Reading the interface between a minibinder and an ACT domain-containing protein

The starting design is a 68-residue minibinder, two helices joined by a short loop, that lies across the strands of an ACT domain-containing protein from an Acidobacteriota bacterium. Its second helix supplies much of the interface, setting aromatic side chains against the sheet and acidic ones beside target arginines.

Target sequence: MAALDHRTELLPFAVSDEPGYSLTHWTQAHWSIRVWGSLGPFWADSFSLALSHARIGISRGFARQDGAGRWIADFLLSPAADAPDPSSLDFLSLASGAASAHDGGPIVLSHYALDGSPDVGPSLYLEVRGPDRLGFLGSLLRALARLELSPREMLITTREGEAFDRFYLKTLTGGVPSDDVRRALEERLDAAVRARRAGPPRPLADVAGPAA

Starting binder: KEESPKSLESLVKIMEEMFERALDLFERMASLDHGRSKEDAIEYLREYLEFFREVLAEAVKEYKEERR

Here is the predicted structure of the unmutated complex.
């Protein structure tokens, strides 16, 4: 009786280094996707930006990589009414990690926190809150990628119209970011908070739309 | 391409698939190496279960509407 093993269909990590994905359509507007395999360290920024360009948000997500750069990522998708049907997209191409054609935009935050203590393991923990709109996640990940920071693990949530995302960041060599990199990150994030506090007196629609 | 979840059999299949996905996530989260990551993972699991609830509510509604 092998009752103590295992749901082998539940763990593509152990199956292959080859990149792959599984898209699930649950009901009309409810989609999820799992992406796995040996993906580039910055595949998620390109993936997220491409989805936002297609007007498909990521409402919730959990992703991690192992020490060999093998990923498994689970995302709940929120297509806008005018988005293409997600089944028409080549998610493997989006996840290839090739150079993205889209630059991330400026980021705006209501709050962030960093924690480099031993309690977060061999990582720099980043927690952010910001506007729940398309492109937020991808722009944030692109800003991290420009500092050569890759998430060992990330947790993406959207609550009451606000993005609330958490990351365990590492360098490309697998270590904790240096003080210089942390300082550069803090400068970028502080600027993002200042941009939020400057407020939007401009005649623009509210920014309460869904976030990536 | 398949029909909406308008039969009892389709509804049961959706529930079974969602249960399997929740177990898979739970098992992956149980293997995390440090306490804060586990706390974050539990929070994500709760959020996933809320999504699950939304899907079930919609599926049951569609099932009831077909039965009328």
């Amino acid at each position: 009786m092998a009752a103590l093993d295992h749901r082998t269909e539940l763990l593509p990590f152990a199956v292959s280094d080859e990149p792959g994905y599984s898209l699930t359509h649950w009901t009309q507007a409810h989609w999820s996707i799992r992406v796995w395999g040996s993906l580039g360290p910055f595949w998620a920024d390109s993936f997220s930006l491409a989805l936002s360009h297609a007007r498909i948000g990521i409402s919730r997500g959990f992703a991690r990589q192992d020490g060999a750069g093998r990923w498994i990522a689970d995302f709940l998708l929120s297509p806008a009414a005018d988005a293409p049907d997600p089944s028409s997209l080549d998610f493997l191409s989006l996840a290839s990690g090739a150079a993205s054609a889209h630059d991330g935009g400026p980021i705006v935050l209501s709050h962030y926190a960093l924690d480099g203590s031993p309690d977060v393991g061999p990582s720099l923990y980043l927690e952010v809150r910001g506007p729940d709109r398309l492109g937020f996640l991808g722009s944030l990940l692109r800003a991290l990628a420009r500092l050569e920071l890759s998430p060992r693990e990330m947790l993406i949530t959207t609550r009451e119209g606000e993005a609330f995302d958490r990351f365990y960041l590492k360098t490309l060599t697998g270590g904790v970011p240096s003080d210089d990199v942390r300082r550069a990150l803090e400068e970028r994030l502080d600027a993002a908070v200042r941009a939020r506090r400057a407020g939007p007196p401009r005649p623009l629609a509210d920014v309460a739309g869904p976030a990536a | 391409k398949e029909e909406s979840p308008k039969s009892l059999e389709s509804l049961v299949k959706i529930m079974e698939e969602m249960f399997e996905r929740a177990l898979d996530l739970f098992e992956r989260m149980a293997s995390l190496d440090h306490g804060r990551s586990k706390e974050d993972a539990i929070e994500y699991l709760r959020e996933y279960l809320e999504f699950f609830r939304e899907v079930l509510a919609e599926a049951v509604k569609e099932y009831k509407e077909e039965r009328r």

All structures and outcomes here are computed predictions, with no binding measurements behind them. Each variant is made from, and compared with, the best design so far, called the incumbent. Residues belong to the binder unless marked as the target's.

The first change is E20→D, on the first helix, where the glutamate only grazes target E9 and L10. Predicted binding is about the same, and the starting design stays. The aspartate finds no steady partner, which suggests that length matters little at this peripheral site.

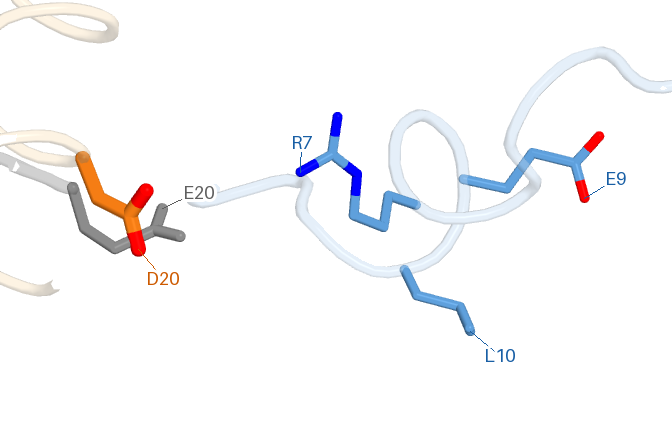
E20→D near target R7, E9 and L10, with the old side chain gray, the new one orange and target residues blue. In every panel, a dashed line is a polar contact in that particular model; the text follows the consensus of the predictions, so the two can differ.

Next come R21→H, R28→Y and M29→Y, all on the first helix. R21 touches target T24 and W26, and M29 rests on target F62. R28 contacts target I72 and forms a salt bridge with target D74, but lies close to the like charge of target R34. This variant is more likely to bind, by the model, and becomes the incumbent. H21 stays against target W26, Y28 covers target F13 and I72, and Y29 keeps target F62 while hydrogen bonding to target D74. Less repulsion and more aromatic packing are plausible reasons, though no single change can be credited.

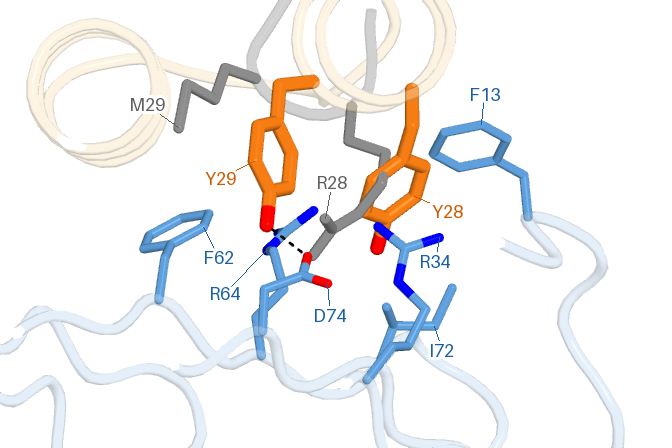
R28→Y and M29→Y among target F13, R34, F62, I72 and D74.

D24→A trims a first-helix aspartate that leans on target F13. The change is predicted to diminish binding and is dropped. Alanine meets target L11 instead, and L32 loses contact with target F62, so nearby packing may have loosened.

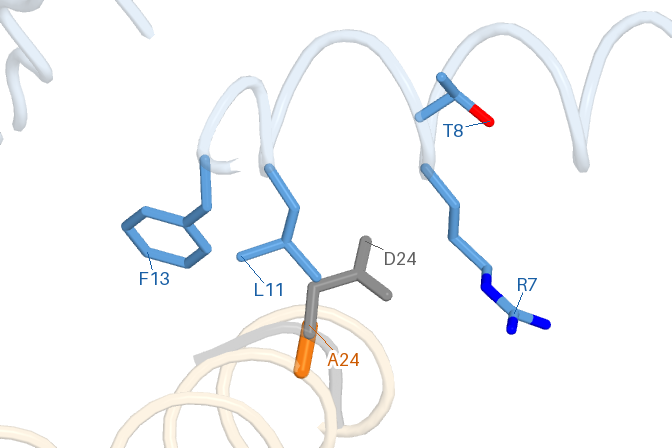
D24→A beside target L11 and F13.

D40→A replaces a second-helix aspartate that touches target L155 and hydrogen bonds to target Y168, close to the acidic target E153. By the model, the variant is less likely to bind, so D40 stays. Alanine hardly reaches the surface. The lost bond and packing probably outweigh any relief from repulsion.

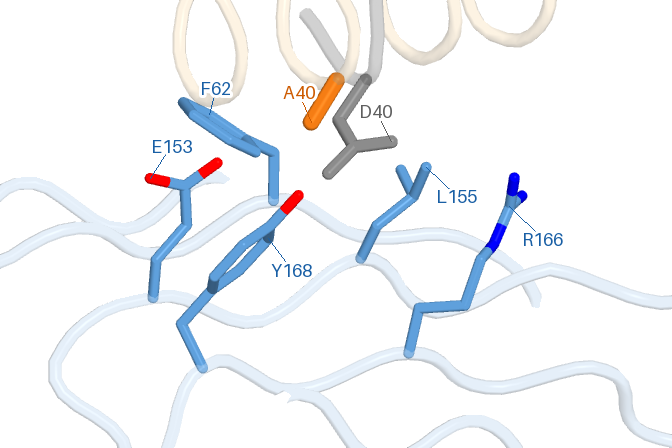
D40→A with target E153, L155 and Y168.

Another variant combines E17→N, H34→E and F51→W. E17 brushes target W26, H34 in the loop has no steady partner, and F51 on the second helix sits among target W26, H30 and L76. Together they are predicted to diminish binding, and none is kept. N17 hydrogen bonds to target H6, E34 remains free, and W51 adds target W31 and R60, but Y29 loses its bond to target D74. New contacts may come at the expense of existing ones.

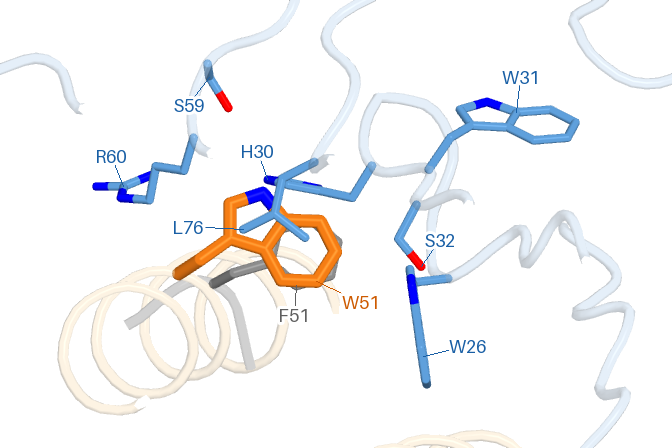
F51→W among target W26, H30, W31, R60 and L76.

Now consider Y29→F, S37→N and E62→L. Each old side chain makes hydrogen bonds: Y29 to target D74, S37 to target E153, and E62 to target T27 and Q28. The model finds this variant far less likely to bind, and it is discarded. It cannot be placed reliably, so its contacts are unknown. Disturbing polar links at both ends of the interface is a possible cause.

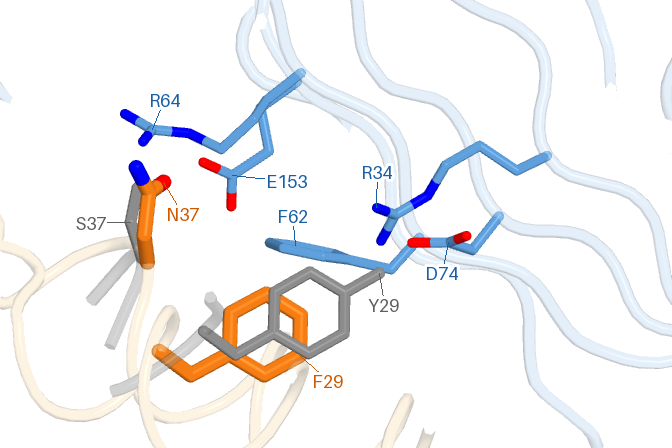
S37→N and Y29→F, laid onto the incumbent's pose, near target F62, D74 and E153.

L25→F, Y44→E and V55→D arrive together. L25 skims target R34 and D74, Y44 lies across target R60, G61, F62 and D74, and V55 meets target W26 and H30. The set is predicted to diminish binding sharply, and the incumbent stands. Again no trustworthy arrangement emerges. Burying charges where a ring and a valine sat is probably costly, although the bulkier F25 could contribute.

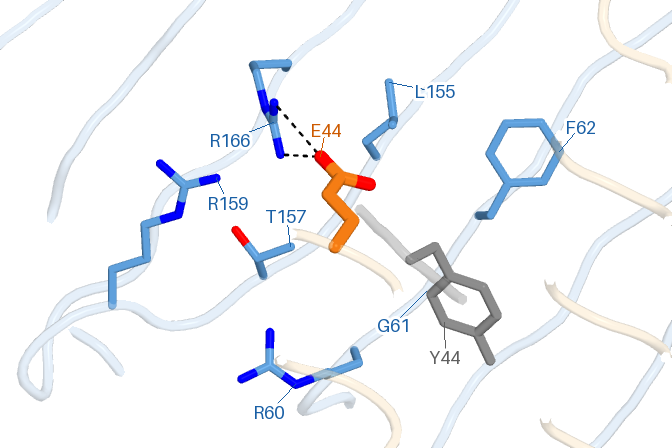
Y44→E with target R60, G61 and F62.

The next variant carries E17→D, F51→M and E62→N. E17 is at the fringe of target W26, F51 fits against target W26, H30 and L76, and E62 bonds to target T27 and Q28. It is much less likely to bind, by the model, and is set aside. D17 settles against target W26, but M51 loses that ring and N62 loses the hydrogen bonds. Either loss could be responsible.

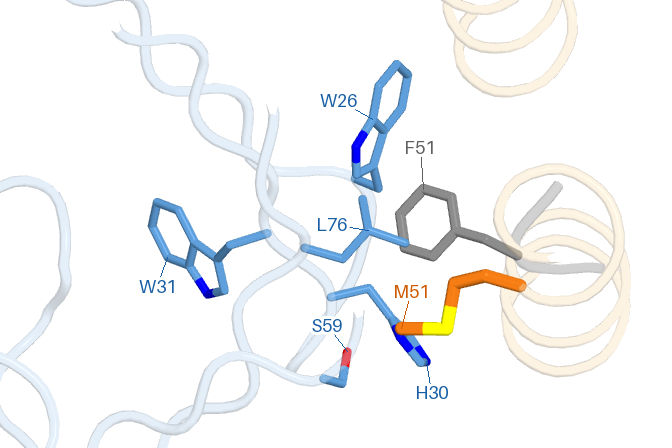
F51→M beside target W26, H30 and L76.

E39→K reverses a charge on the second helix, at a site with no lasting target contact. It is predicted to diminish binding, so the glutamate remains. Lysine has no partner either, and the contacts do not explain the result.

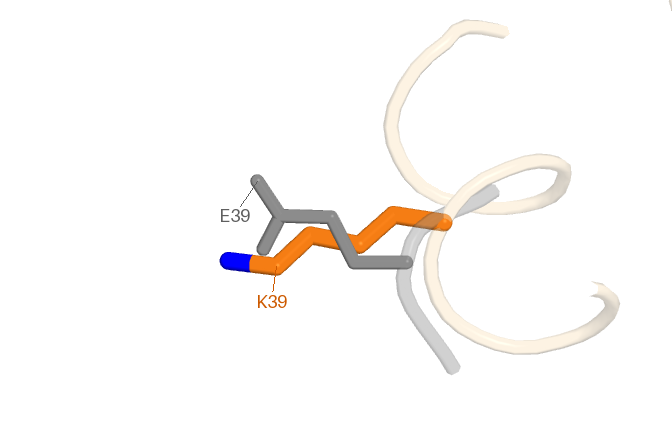
E39→K, with no target residue near enough to draw.

E17→D now appears alone, shortening the glutamate that brushes target W26. This change is predicted to boost binding, and it joins H21, Y28 and Y29 in a new incumbent. D17 rests against that tryptophan, perhaps because the shorter chain fits there more readily. The earlier setback involving D17 therefore probably came from its companion changes.

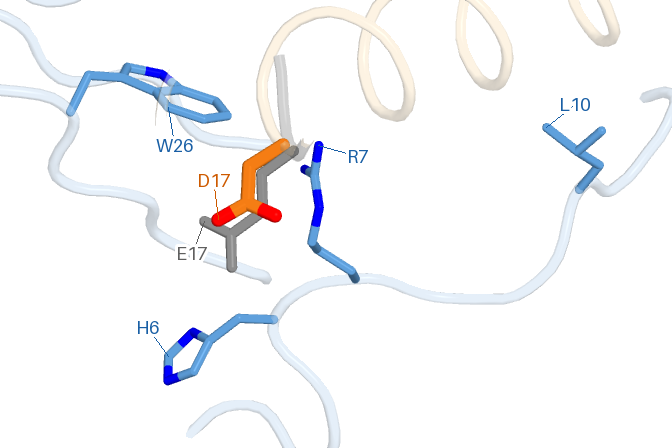
E17→D near target H6, R7, L10 and W26.

Take next E20→Q, R36→W and A41→I. E20 grazes target R7, R36 forms a salt bridge with target D115 and touches target Y168, and A41 sits against target F62. By the model, the variant is far less likely to bind, and it is not retained. The binder shifts, W36 takes up target F62, Q20 and I41 lack steady partners, and S37 and D40 lose their hydrogen bonds. Added bulk, the missing salt bridge, or both may unseat this end of the second helix.

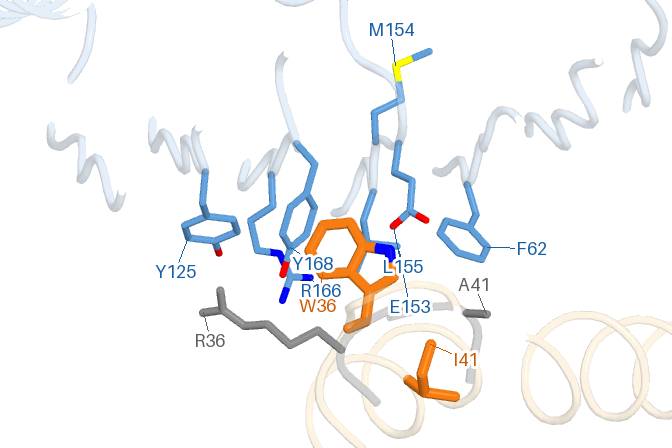
R36→W and A41→I near target F62, Y125, E153 and Y168.

E54→Q neutralizes a second-helix glutamate that only just reaches target H30. The prediction is greatly diminished binding, so E54 stays. Glutamine makes no steady contact, Y29 loses its bond to target D74, and E58 no longer rests on target T27. The local contacts do not account for so large an effect.

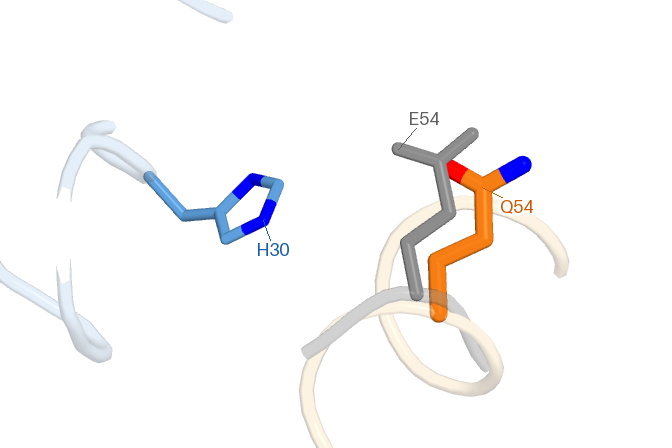
E54→Q beside target H30.

On the first helix, D17→Y, H21→D and D24→M come together. D17 and H21 both lean on target W26, while D24 has no steady partner in this incumbent. Binding becomes far less likely, by the model, and the incumbent holds. Y17 keeps target W26, D21 forms a salt bridge with target R34, and M24 is unengaged. However, the binder shifts, breaking the bonds from Y29 to target D74 and from E62 to target Q28. The new ion pair apparently cannot compensate.

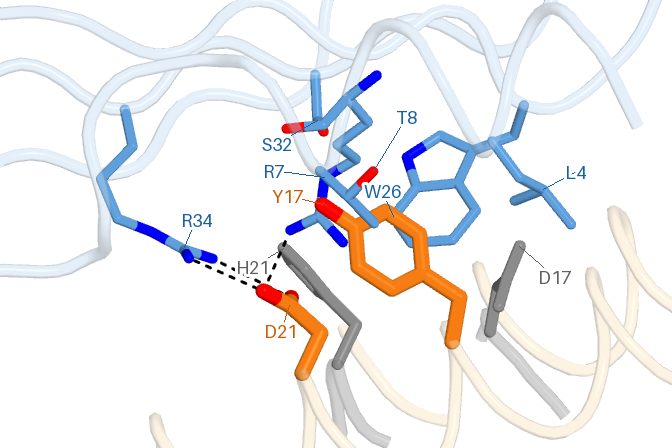
D17→Y and H21→D near target W26, S32 and R34.

A further variant brings D17→N, E39→K and Y44→F. D17 touches target W26, E39 is free, and Y44 spans target R60, G61, F62, D74 and L76. Predicted binding is essentially unchanged, and the incumbent is kept. N17 holds target W26, and F44 covers much the same patch as tyrosine. The ring seems to matter more than its hydroxyl, though opposing effects may cancel, since E39→K alone was unfavorable.

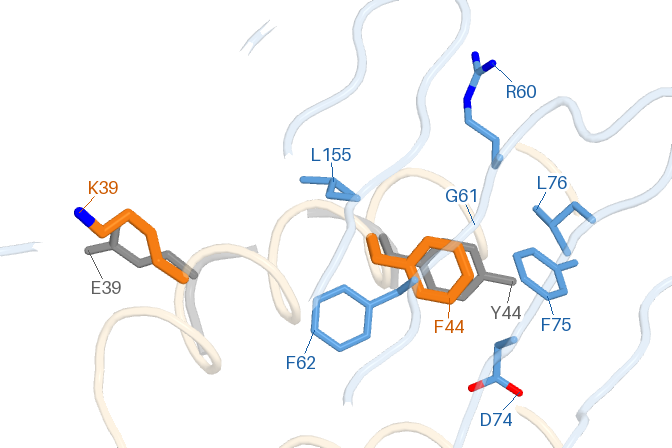
Y44→F and E39→K, with target R60, G61, F62 and D74.

F51→W, by itself, enlarges the ring lodged among target W26, H30 and L76. It is predicted to diminish binding severely, and phenylalanine stays. Tryptophan again adds target W31 and R60, but V55 leaves target W26, E58 no longer rests on target T27, and Y29 loses its bond to target D74. The larger ring may pry the surrounding interface apart.

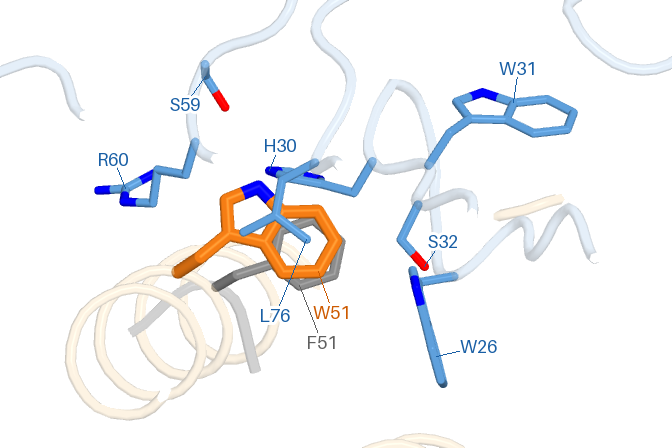
F51→W with target W26, H30, W31, R60 and L76.

Y44→S removes the ring that lies over target R60, G61, F62, D74 and L76. The variant is far less likely to bind, by the model, and is rejected. The binder adopts a different pose, with serine only skimming target E153, L155 and Y168. Because target G61 has no side chain, it probably leaves a hollow that a flat ring fills and serine cannot.

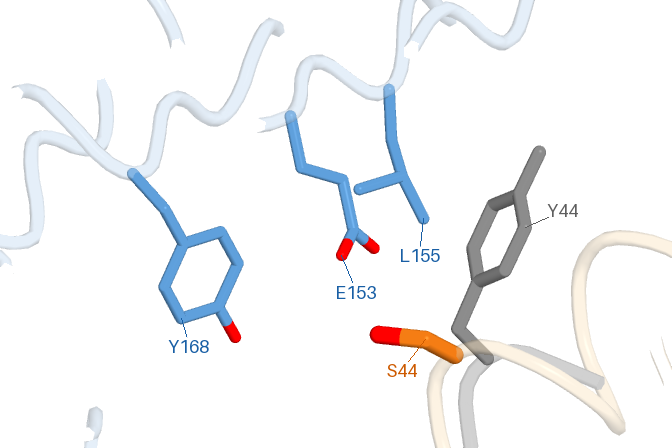
Y44→S near target E153, L155 and Y168, with the old binder laid onto the new pose.

The best design overall carries E17→D, R21→H, R28→Y and M29→Y. By the model it is far more likely to bind than the start, and its interface is predicted with confidence.

Final binder: KEESPKSLESLVKIMEDMFEHALDLFEYYASLDHGRSKEDAIEYLREYLEFFREVLAEAVKEYKEERR

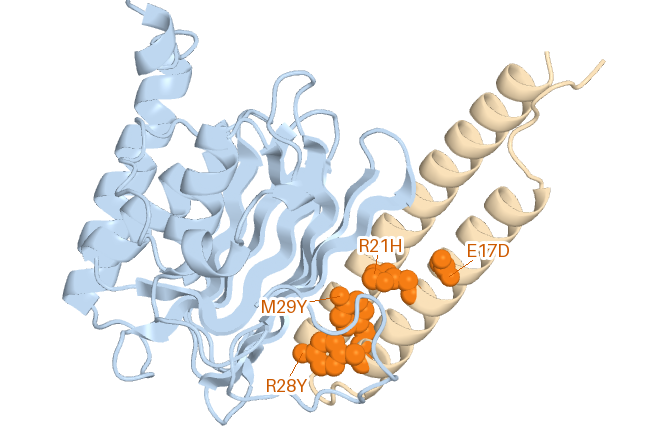
The final complex, with the target pale blue, the binder pale orange and side chains that differ from the start as orange spheres.

The predictions favor a binder built around well-sized aromatic side chains: tyrosine or perhaps phenylalanine at 44, over target G61, and phenylalanine at 51, which joins V55 against target W26 and H30. On the first helix they favor a short aspartate at 17 and, as a group, histidine at 21 with tyrosines at 28 and 29. The bond from Y29 to target D74 disappears in several poorer variants and appears worth protecting.

Around this core, the predictions favor keeping matched polar partners: R36 with target D115, S37 with target E153, D40 with target Y168, and E62 with target T27 and Q28. E43 and E47 pair with target arginines, though neither was varied. The changes to avoid, by the model, are a small or acidic residue at 44, tryptophan at 51, and probably added bulk at 36 and 41. The acids at 24, 39 and 54 are also best kept, even though they make little direct contact.